The starting design is a 90-residue helical minibinder that rests its first, third and fourth helices against its target, a GAF domain-containing protein.

Target sequence: MIFEALKPKVATIVGENQWSFDEKLLAICQLLEQNIAHYNWVGFYFRNGQKEELILGPYVGAPTDHTVIPFGKGICGQVAVSNQNFVVPDVAAQDNYIACSWSVKSEIVIPLFVDGKNIGQIDIDSNQLDPFTEDDERFLEFVNQAISKIYPKS

Starting binder sequence: MELTPEERALLDEALERAGRKNGMTPEEFERLKAEAEDFVRTNPTDDQKEIIRRMRELIREAGMTREEAEKFERLLGIMLQVLRVIRARR

Structure prediction before any mutation:
């Protein structure tokens, strides 16, 4: 199973002593995008301090102008408020969708918690309809948990 | 920015994987890679909104099909992110 094979590789990236946090996140985005056929854009967003908005972090895929996403706006902004996984099998059916590309058909967003606080999220766009399963959710939760252990606290 | 051989290899490997995943022929890949490299050289800005604006202008002026534009955008995006990491290490 691809997710089980990738877990040790995620752990290796997280443990790389010579890489910055952003370098580790980029490497994770590359790993996922390169190895999972239905992961066509992989990126992270982070809460902008005290402001009610998300700021685009490391990603792999087409450049996007969605660099700041207000809480409640779009799929990602809804997750920032709900604190829940959001699996969107068909973005065309969503009323509150911020279009990134014509080829994107589905999206999954998993919140990233550090010390019980929702401080960010992993965002995956897919060019396939309804490709995400519970296995994707469990895997992406694993990825976020690994990242949370190394998240820089200041 | 002049890349070390190791940095060049990392960038080239990432781009080649993207080319294969997105169904580019070898000829299409080399053409779009060259266009993305030229874009980065002639648009030395870290401003994401300016990058998007200039990218969209290039796509329109070149008359790219929707499919070509999406492939170009993916290569450019990967190139920009890998170069960002390389600069951060220096």
């Amino acid at each position: 199973m691809i997710f089980e094979a990738l877990k040790p590789k995620v752990a290796t990236i997280v443990g790389e002593n010579q890489w910055s946090f952003d370098e580790k996140l980029l490497a994770i985005c590359q790993l996922l995008e390169q190895n999972i056929a239905h992961y066509n854009w992989v990126g992270f967003y982070f809460r902008n301090g005290q402001k009610e908005e998300l700021i685009l972090g490391p990603y792999v895929g087409a450049p996007t102008d969605h660099t700041v996403i207000p809480f409640g706006k779009g799929i990602c902004g809804q997750v920032a408020v709900s604190n829940q996984n959001f699996v969107v099998p068909d973005v065309a059916a969503q009323d509150n969708y911020i279009a990134c590309s014509w080829s994107v058909k589905s999206e999954i967003v998993i919140p990233l918690f550090v010390d019980g606080k929702n401080i960010g999220q992993i965002d995956i766009d897919s060019n396939q309809l309804d490709p995400f399963t519970e296995d994707d959710e469990r895997f992406l939760e694993f990825v976020n948990q690994a990242i949370s252990k190394i998240y820089p606290k200041s | 920015m002049e890349l070390t051989p190791e940095e060049r290899a990392l960038l080239d490997e990432a781009l080649e994987r993207a080319g294969r995943k997105n169904g580019m022929t070898p000829e299409e890949f080399e053409r779009l890679k060259a266009e993305a490299e030229d874009f980065v050289r002639t648009n030395p800005t870290d401003d994401q909104k300016e990058i998007i604006r200039r990218m969209r202008e290039l796509i329109r002026e070149a008359g790219m099909t929707r499919e070509e534009a999406e492939k170009f955008e993916r290569l450019l995006g990967i190139m920009l992110q890998v170069l960002r990491v390389i600069r951060a290490r220096r």

Helix 1 meets the target around Glu33 and Gln34, and helix 3 lies along the target loop from Pro63 to Thr67. Helix 4 stretches from the target's Trp102, past the strand holding Tyr59 and Val60, to Glu23 and Leu26. All structures and outcomes here are a model's predictions, not measurements. Each design is compared with its parent, the best design so far.

What happens with Arg17→Ala, in helix 1? The design comes out ahead in the prediction and becomes the parent. Alanine gives up arginine's hydrogen bond to target Gln34 but still sits against that residue, while binder Glu70 gains a hydrogen bond to target Trp102. The arginine's bond seems dispensable, though the local contacts do not explain the gain.

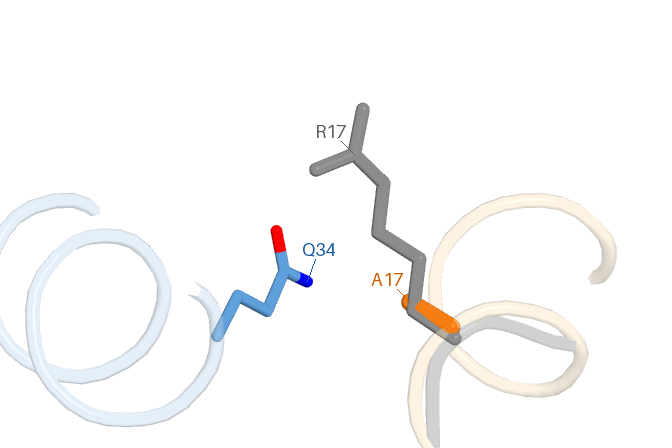
Arg17→Ala beside target Gln34, with the old side chain gray, the new one orange and the target blue. The close-ups each come from a single predicted structure, whose polar contacts are dashed; the text counts only contacts that most of the models share.

How does Arg74→Val + Ala88→Gly, both in helix 4, fare? Predicted binding is stronger, and both mutations are kept. Arg74 hydrogen-bonds to the backbone of target Asn40, whereas valine only grazes Gly61 and Ala62. Position 88 has no lasting contact either way. Binder Leu76 now meets target Pro63, and Glu70 loses its hold on Trp102. Removing a bulky arginine may let the helix settle differently, but neither mutation can be credited alone.

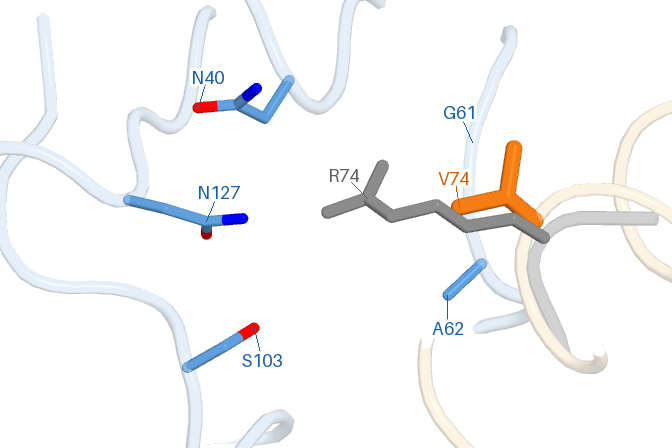
Arg74→Val near target Asn40, Gly61 and Ala62.

What about Gln81→Ser, further along helix 4? By the model, this design is far less likely to bind, so the parent stays. Gln81 lies against target Tyr59 and hydrogen-bonds to its backbone. With serine, the binder cannot be placed reliably. Serine is polar too, but probably too short to reach the strand.

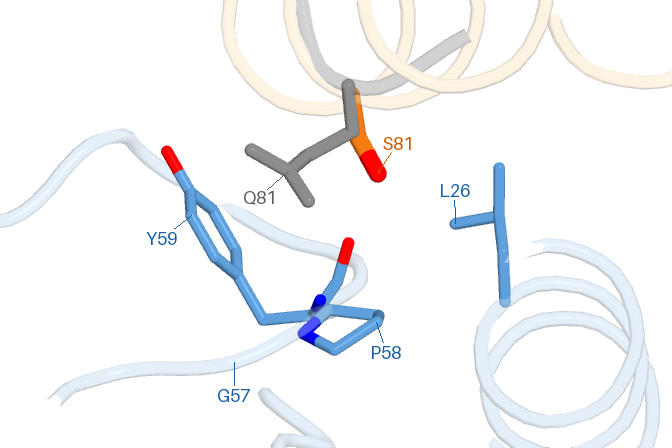
Gln81→Ser laid onto the parent's pose, near target Leu26, Pro58 and Tyr59.

What does reversing a charge in helix 1, with Lys21→Glu, do? Predicted binding is far weaker, and the mutation is dropped. Lys21 forms a salt bridge with target Glu33, touches Ala37 and hydrogen-bonds to the backbones of Glu33, Ile36 and Tyr39. The variant has no dependable pose. Glutamate cannot donate those hydrogen bonds and would likely repel Glu33.

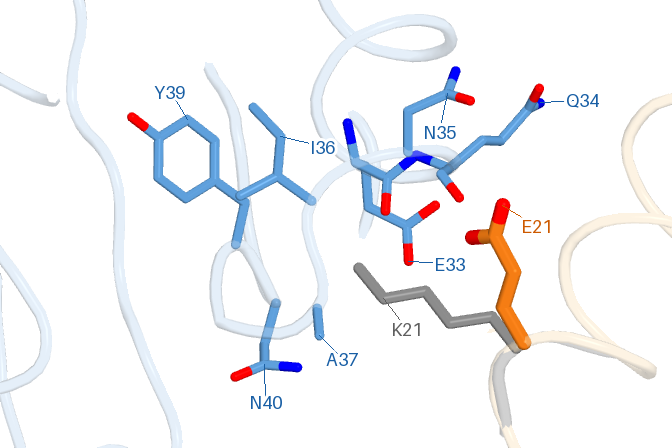
Lys21→Glu laid onto the parent's pose, near target Glu33, Ile36 and Tyr39.

And the opposite reversal, Glu70→Lys, in helix 4? The prediction is about level, and the parent stands. Glutamate only brushes target Trp102 and Ser103, and lysine is just as loose against Ser103 and Asn127. Binder Leu76 loses its contact with target Pro63. Charge seems to matter little at this fringe of the interface.

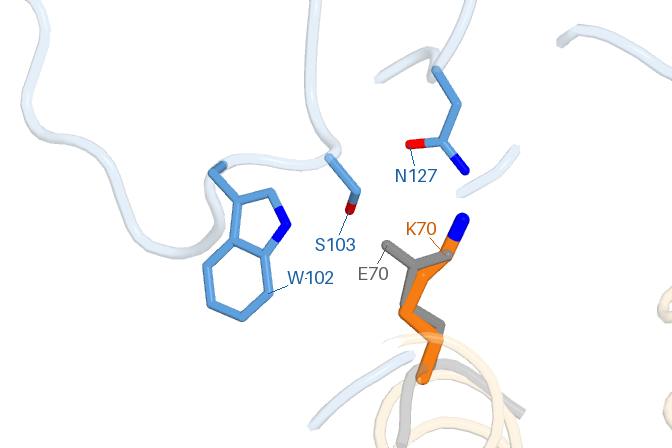
Glu70→Lys near target Trp102, Ser103 and Asn127.

How does the hydrophobic substitution Lys21→Leu compare? It comes out far behind in the prediction, so lysine stays. The model again finds no trustworthy placement. Leucine brings no negative charge, which suggests that repulsion is not the only hazard here: its side chain offers no hydrogen bond to target Glu33 or the nearby backbone.

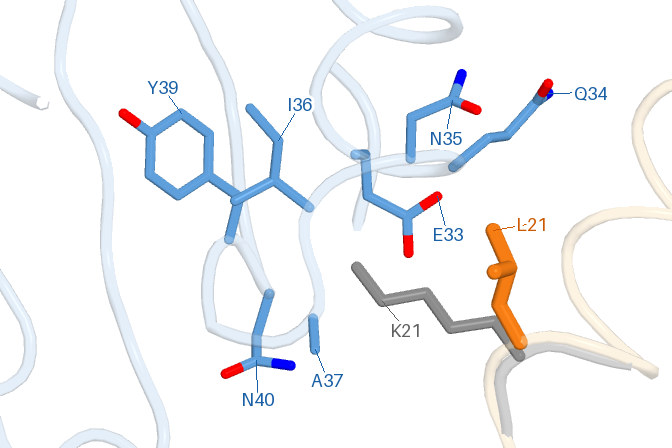
Lys21→Leu laid onto the parent's pose, near target Glu33, Ile36 and Tyr39.

What follows from Gln81→Ile + Arg89→Pro in helix 4? The model makes binding far less likely, and neither is kept. In the parent, Gln81 bonds to the backbone of target Tyr59 and Arg89 forms a salt bridge with target Glu23. Neither new side chain can do the same, and proline may also disturb the helix end. With the pose uncertain and the mutations paired, the blame cannot be divided.

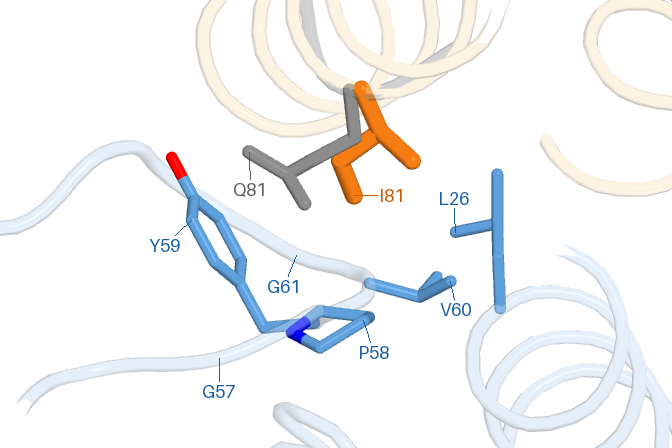
Gln81→Ile laid onto the parent's pose, near target Leu26, Tyr59 and Val60.

What does Val85→Leu, late in helix 4, change? Predicted binding is weaker, and valine remains. Both side chains rest against target Glu23 and Leu26, so the contacts give no clear reason. The longer leucine may fit less comfortably against this target helix.

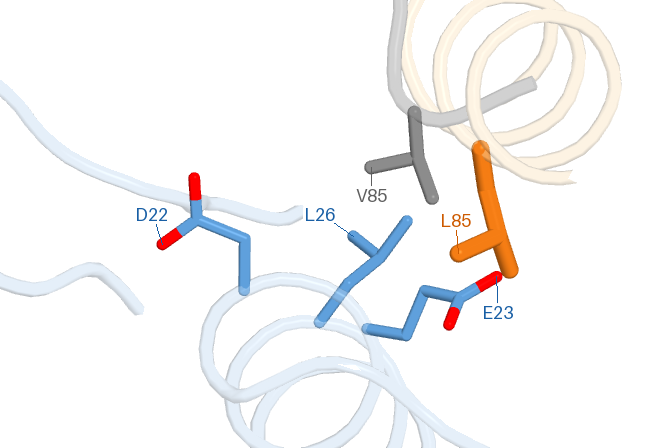
Val85→Leu near target Asp22, Glu23 and Leu26.

What does Ile52→Val, in helix 3, change? This design is more likely to bind, by the model, and becomes the parent. Valine keeps isoleucine's contacts with target Pro63, Thr64 and Asp65. Binder Lys49 now touches Asp65, and binder Arg56 forms a salt bridge with it. The smaller side chain plausibly lets its neighbours draw closer to the loop.

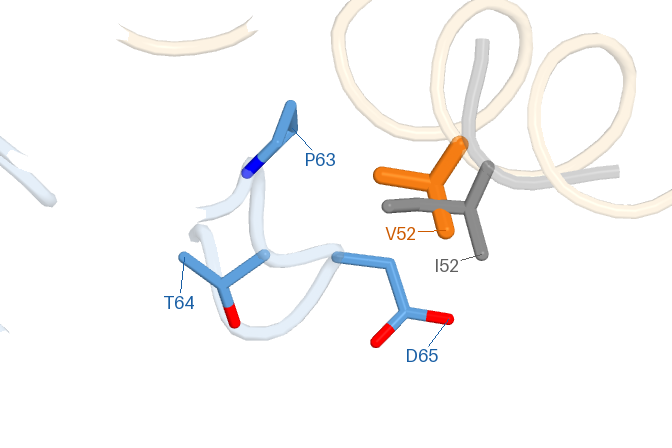
Ile52→Val near target Pro63, Thr64 and Asp65.

Where does Lys49→Gln, one helical turn away, land? It roughly ties in the prediction and is not carried forward. Glutamine still touches target Asp65 and adds hydrogen bonds to that residue's backbone and to Thr67. These may merely offset the loss of a positive charge near the aspartate.

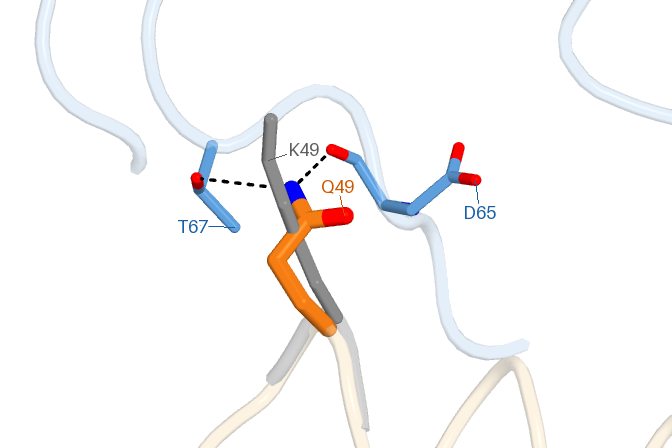
Lys49→Gln near target Asp65 and Thr67.

What is the effect of Glu37→Met, in helix 2? Predicted binding is essentially unchanged, and the parent stays. Binder Gln81 picks up a contact with target Leu26, but neither residue at position 37 steadily engages the target, which probably explains the tolerance.

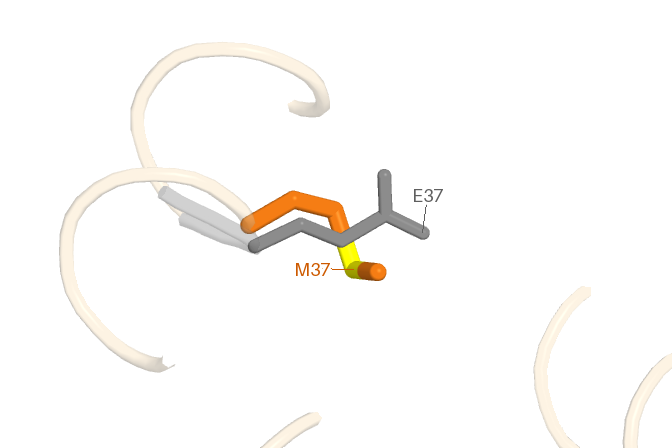
Glu37→Met, with no target residue close enough to draw.

How does Ala18→Gln + Asn22→Tyr, in helix 1, turn out? The pair comes out ahead in the prediction, giving a new parent. Neither old residue holds a contact with the target. Gln18 now hydrogen-bonds to target Glu33 and Gln34, and Tyr22 to the side chain and backbone of target Asn40. Elsewhere, binder Ile78 reaches target Gln30, binder Gln81 touches Leu26 and regains its Tyr59 backbone bond, and binder Lys21 leaves Ala37. Longer hydrogen-bonding side chains appear to span gaps here, though each mutation's share is unknown.

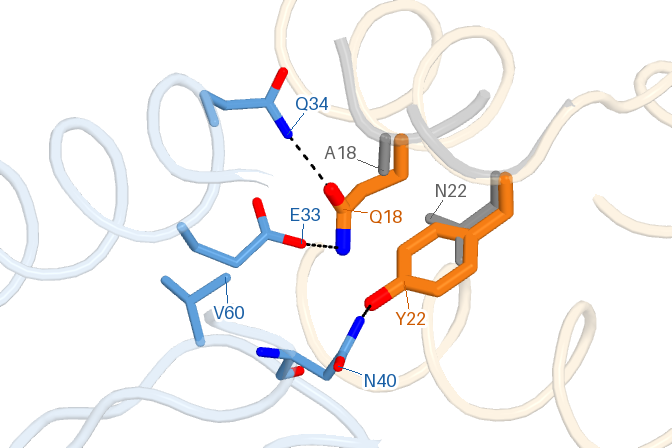
Ala18→Gln + Asn22→Tyr near target Glu33, Gln34, Asn40 and Val60.

What comes of Glu70→Gln + Ile78→Ser in helix 4? The design is about as likely to bind, by the model, and is set aside. Position 70 loses the hydrogen bond it makes to target Ser103 in this parent. Ile78 rests on target Gln30 and Val60, while serine only skims Val60 and Gly61. Binder Gln18 also loses its hydrogen bonds, though Lys21 returns to target Ala37. The contacts do not explain why these losses cost so little.

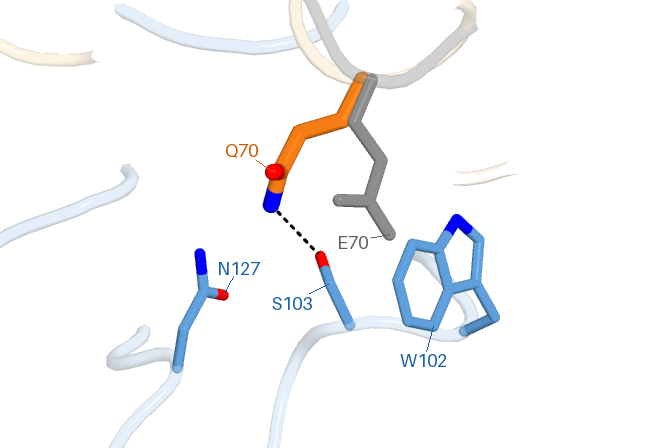
Glu70→Gln near target Trp102, Ser103 and Asn127.

What if position 17 grows again, with Ala17→Met? The prediction hardly moves, and alanine stays. Both residues lie against target Gln34, so the extra hydrophobic length apparently finds nothing more to hold.

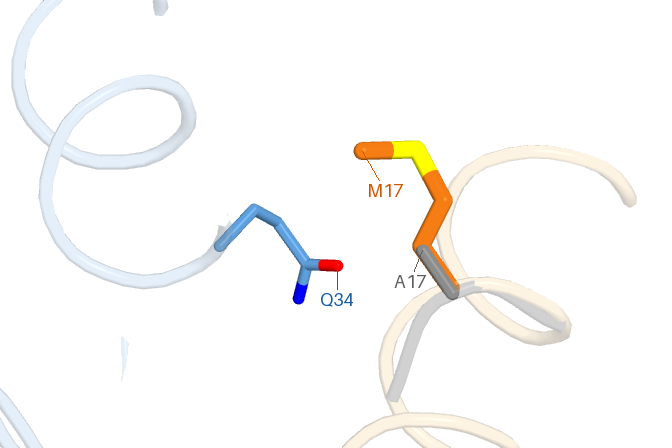
Ala17→Met beside target Gln34.

How does the neutral, polar substitution Lys21→Asn fare? Predicted binding is about the same, and the parent is retained. Asparagine loses lysine's salt bridge and backbone bonds, but hydrogen-bonds to target Glu33 and touches Gln34. Binder Val74 settles against target Gly61, while binder Ala17 leaves Gln34, Gln18 loses its bond to Glu33, and Glu70 its bond to Ser103. Set beside glutamate and leucine, this suggests that donating a hydrogen bond matters more than carrying a positive charge. However, this parent also has Gln18 and Tyr22, which may cushion the change.

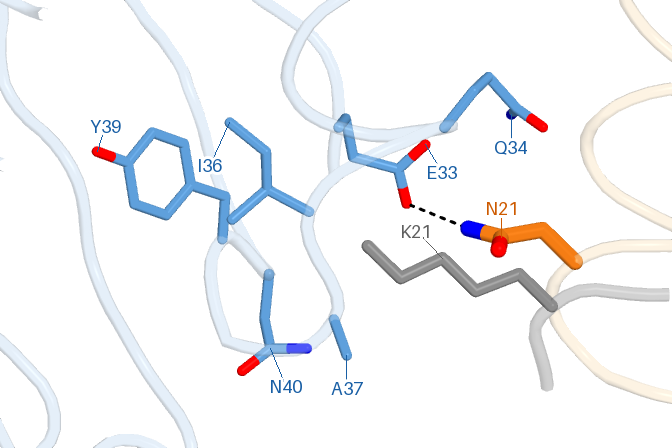
Lys21→Asn near target Glu33, Gln34, Ile36 and Tyr39.

The best design overall carries Arg17→Ala + Ala18→Gln + Asn22→Tyr + Ile52→Val + Arg74→Val + Ala88→Gly. It comes out far ahead of the start in the prediction, with a confidently modelled interface.

Final binder sequence: MELTPEERALLDEALEAQGRKYGMTPEEFERLKAEAEDFVRTNPTDDQKEIVRRMRELIREAGMTREEAEKFEVLLGIMLQVLRVIRGRR

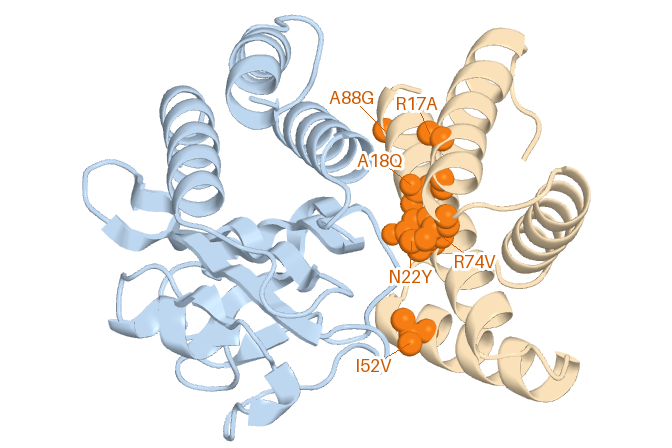
The whole final complex, with the target pale blue, the binder pale orange and the side chains that differ from the start as orange spheres.

The predictions favor a binder whose helix 1 offers hydrogen bonds to the target from Glu33 to Asn40. That means a donor at position 21, lysine or, in the final setting, asparagine, along with Gln18 and Tyr22 as a pair. On helix 3, they favor a compact valine at 52 against the target's Pro63 to Asp65, with Arg56 pairing with that aspartate. On helix 4, they favor glutamine at 81 reaching the backbone of target Tyr59, and valine at 85 against target Glu23 and Leu26. The best design also keeps Arg89 beside Glu23 and has valine at 74, though neither position is tested alone.

Binder positions 37, 49, 70 and 78 tolerate the mutations tried, and 17 accepts alanine or methionine, with alanine preferred to arginine. The choices to avoid, by the model, are an acidic or hydrophobic residue at 21, a short side chain at 81, isoleucine at 81 together with proline at 89, and extra bulk at 52 or 85.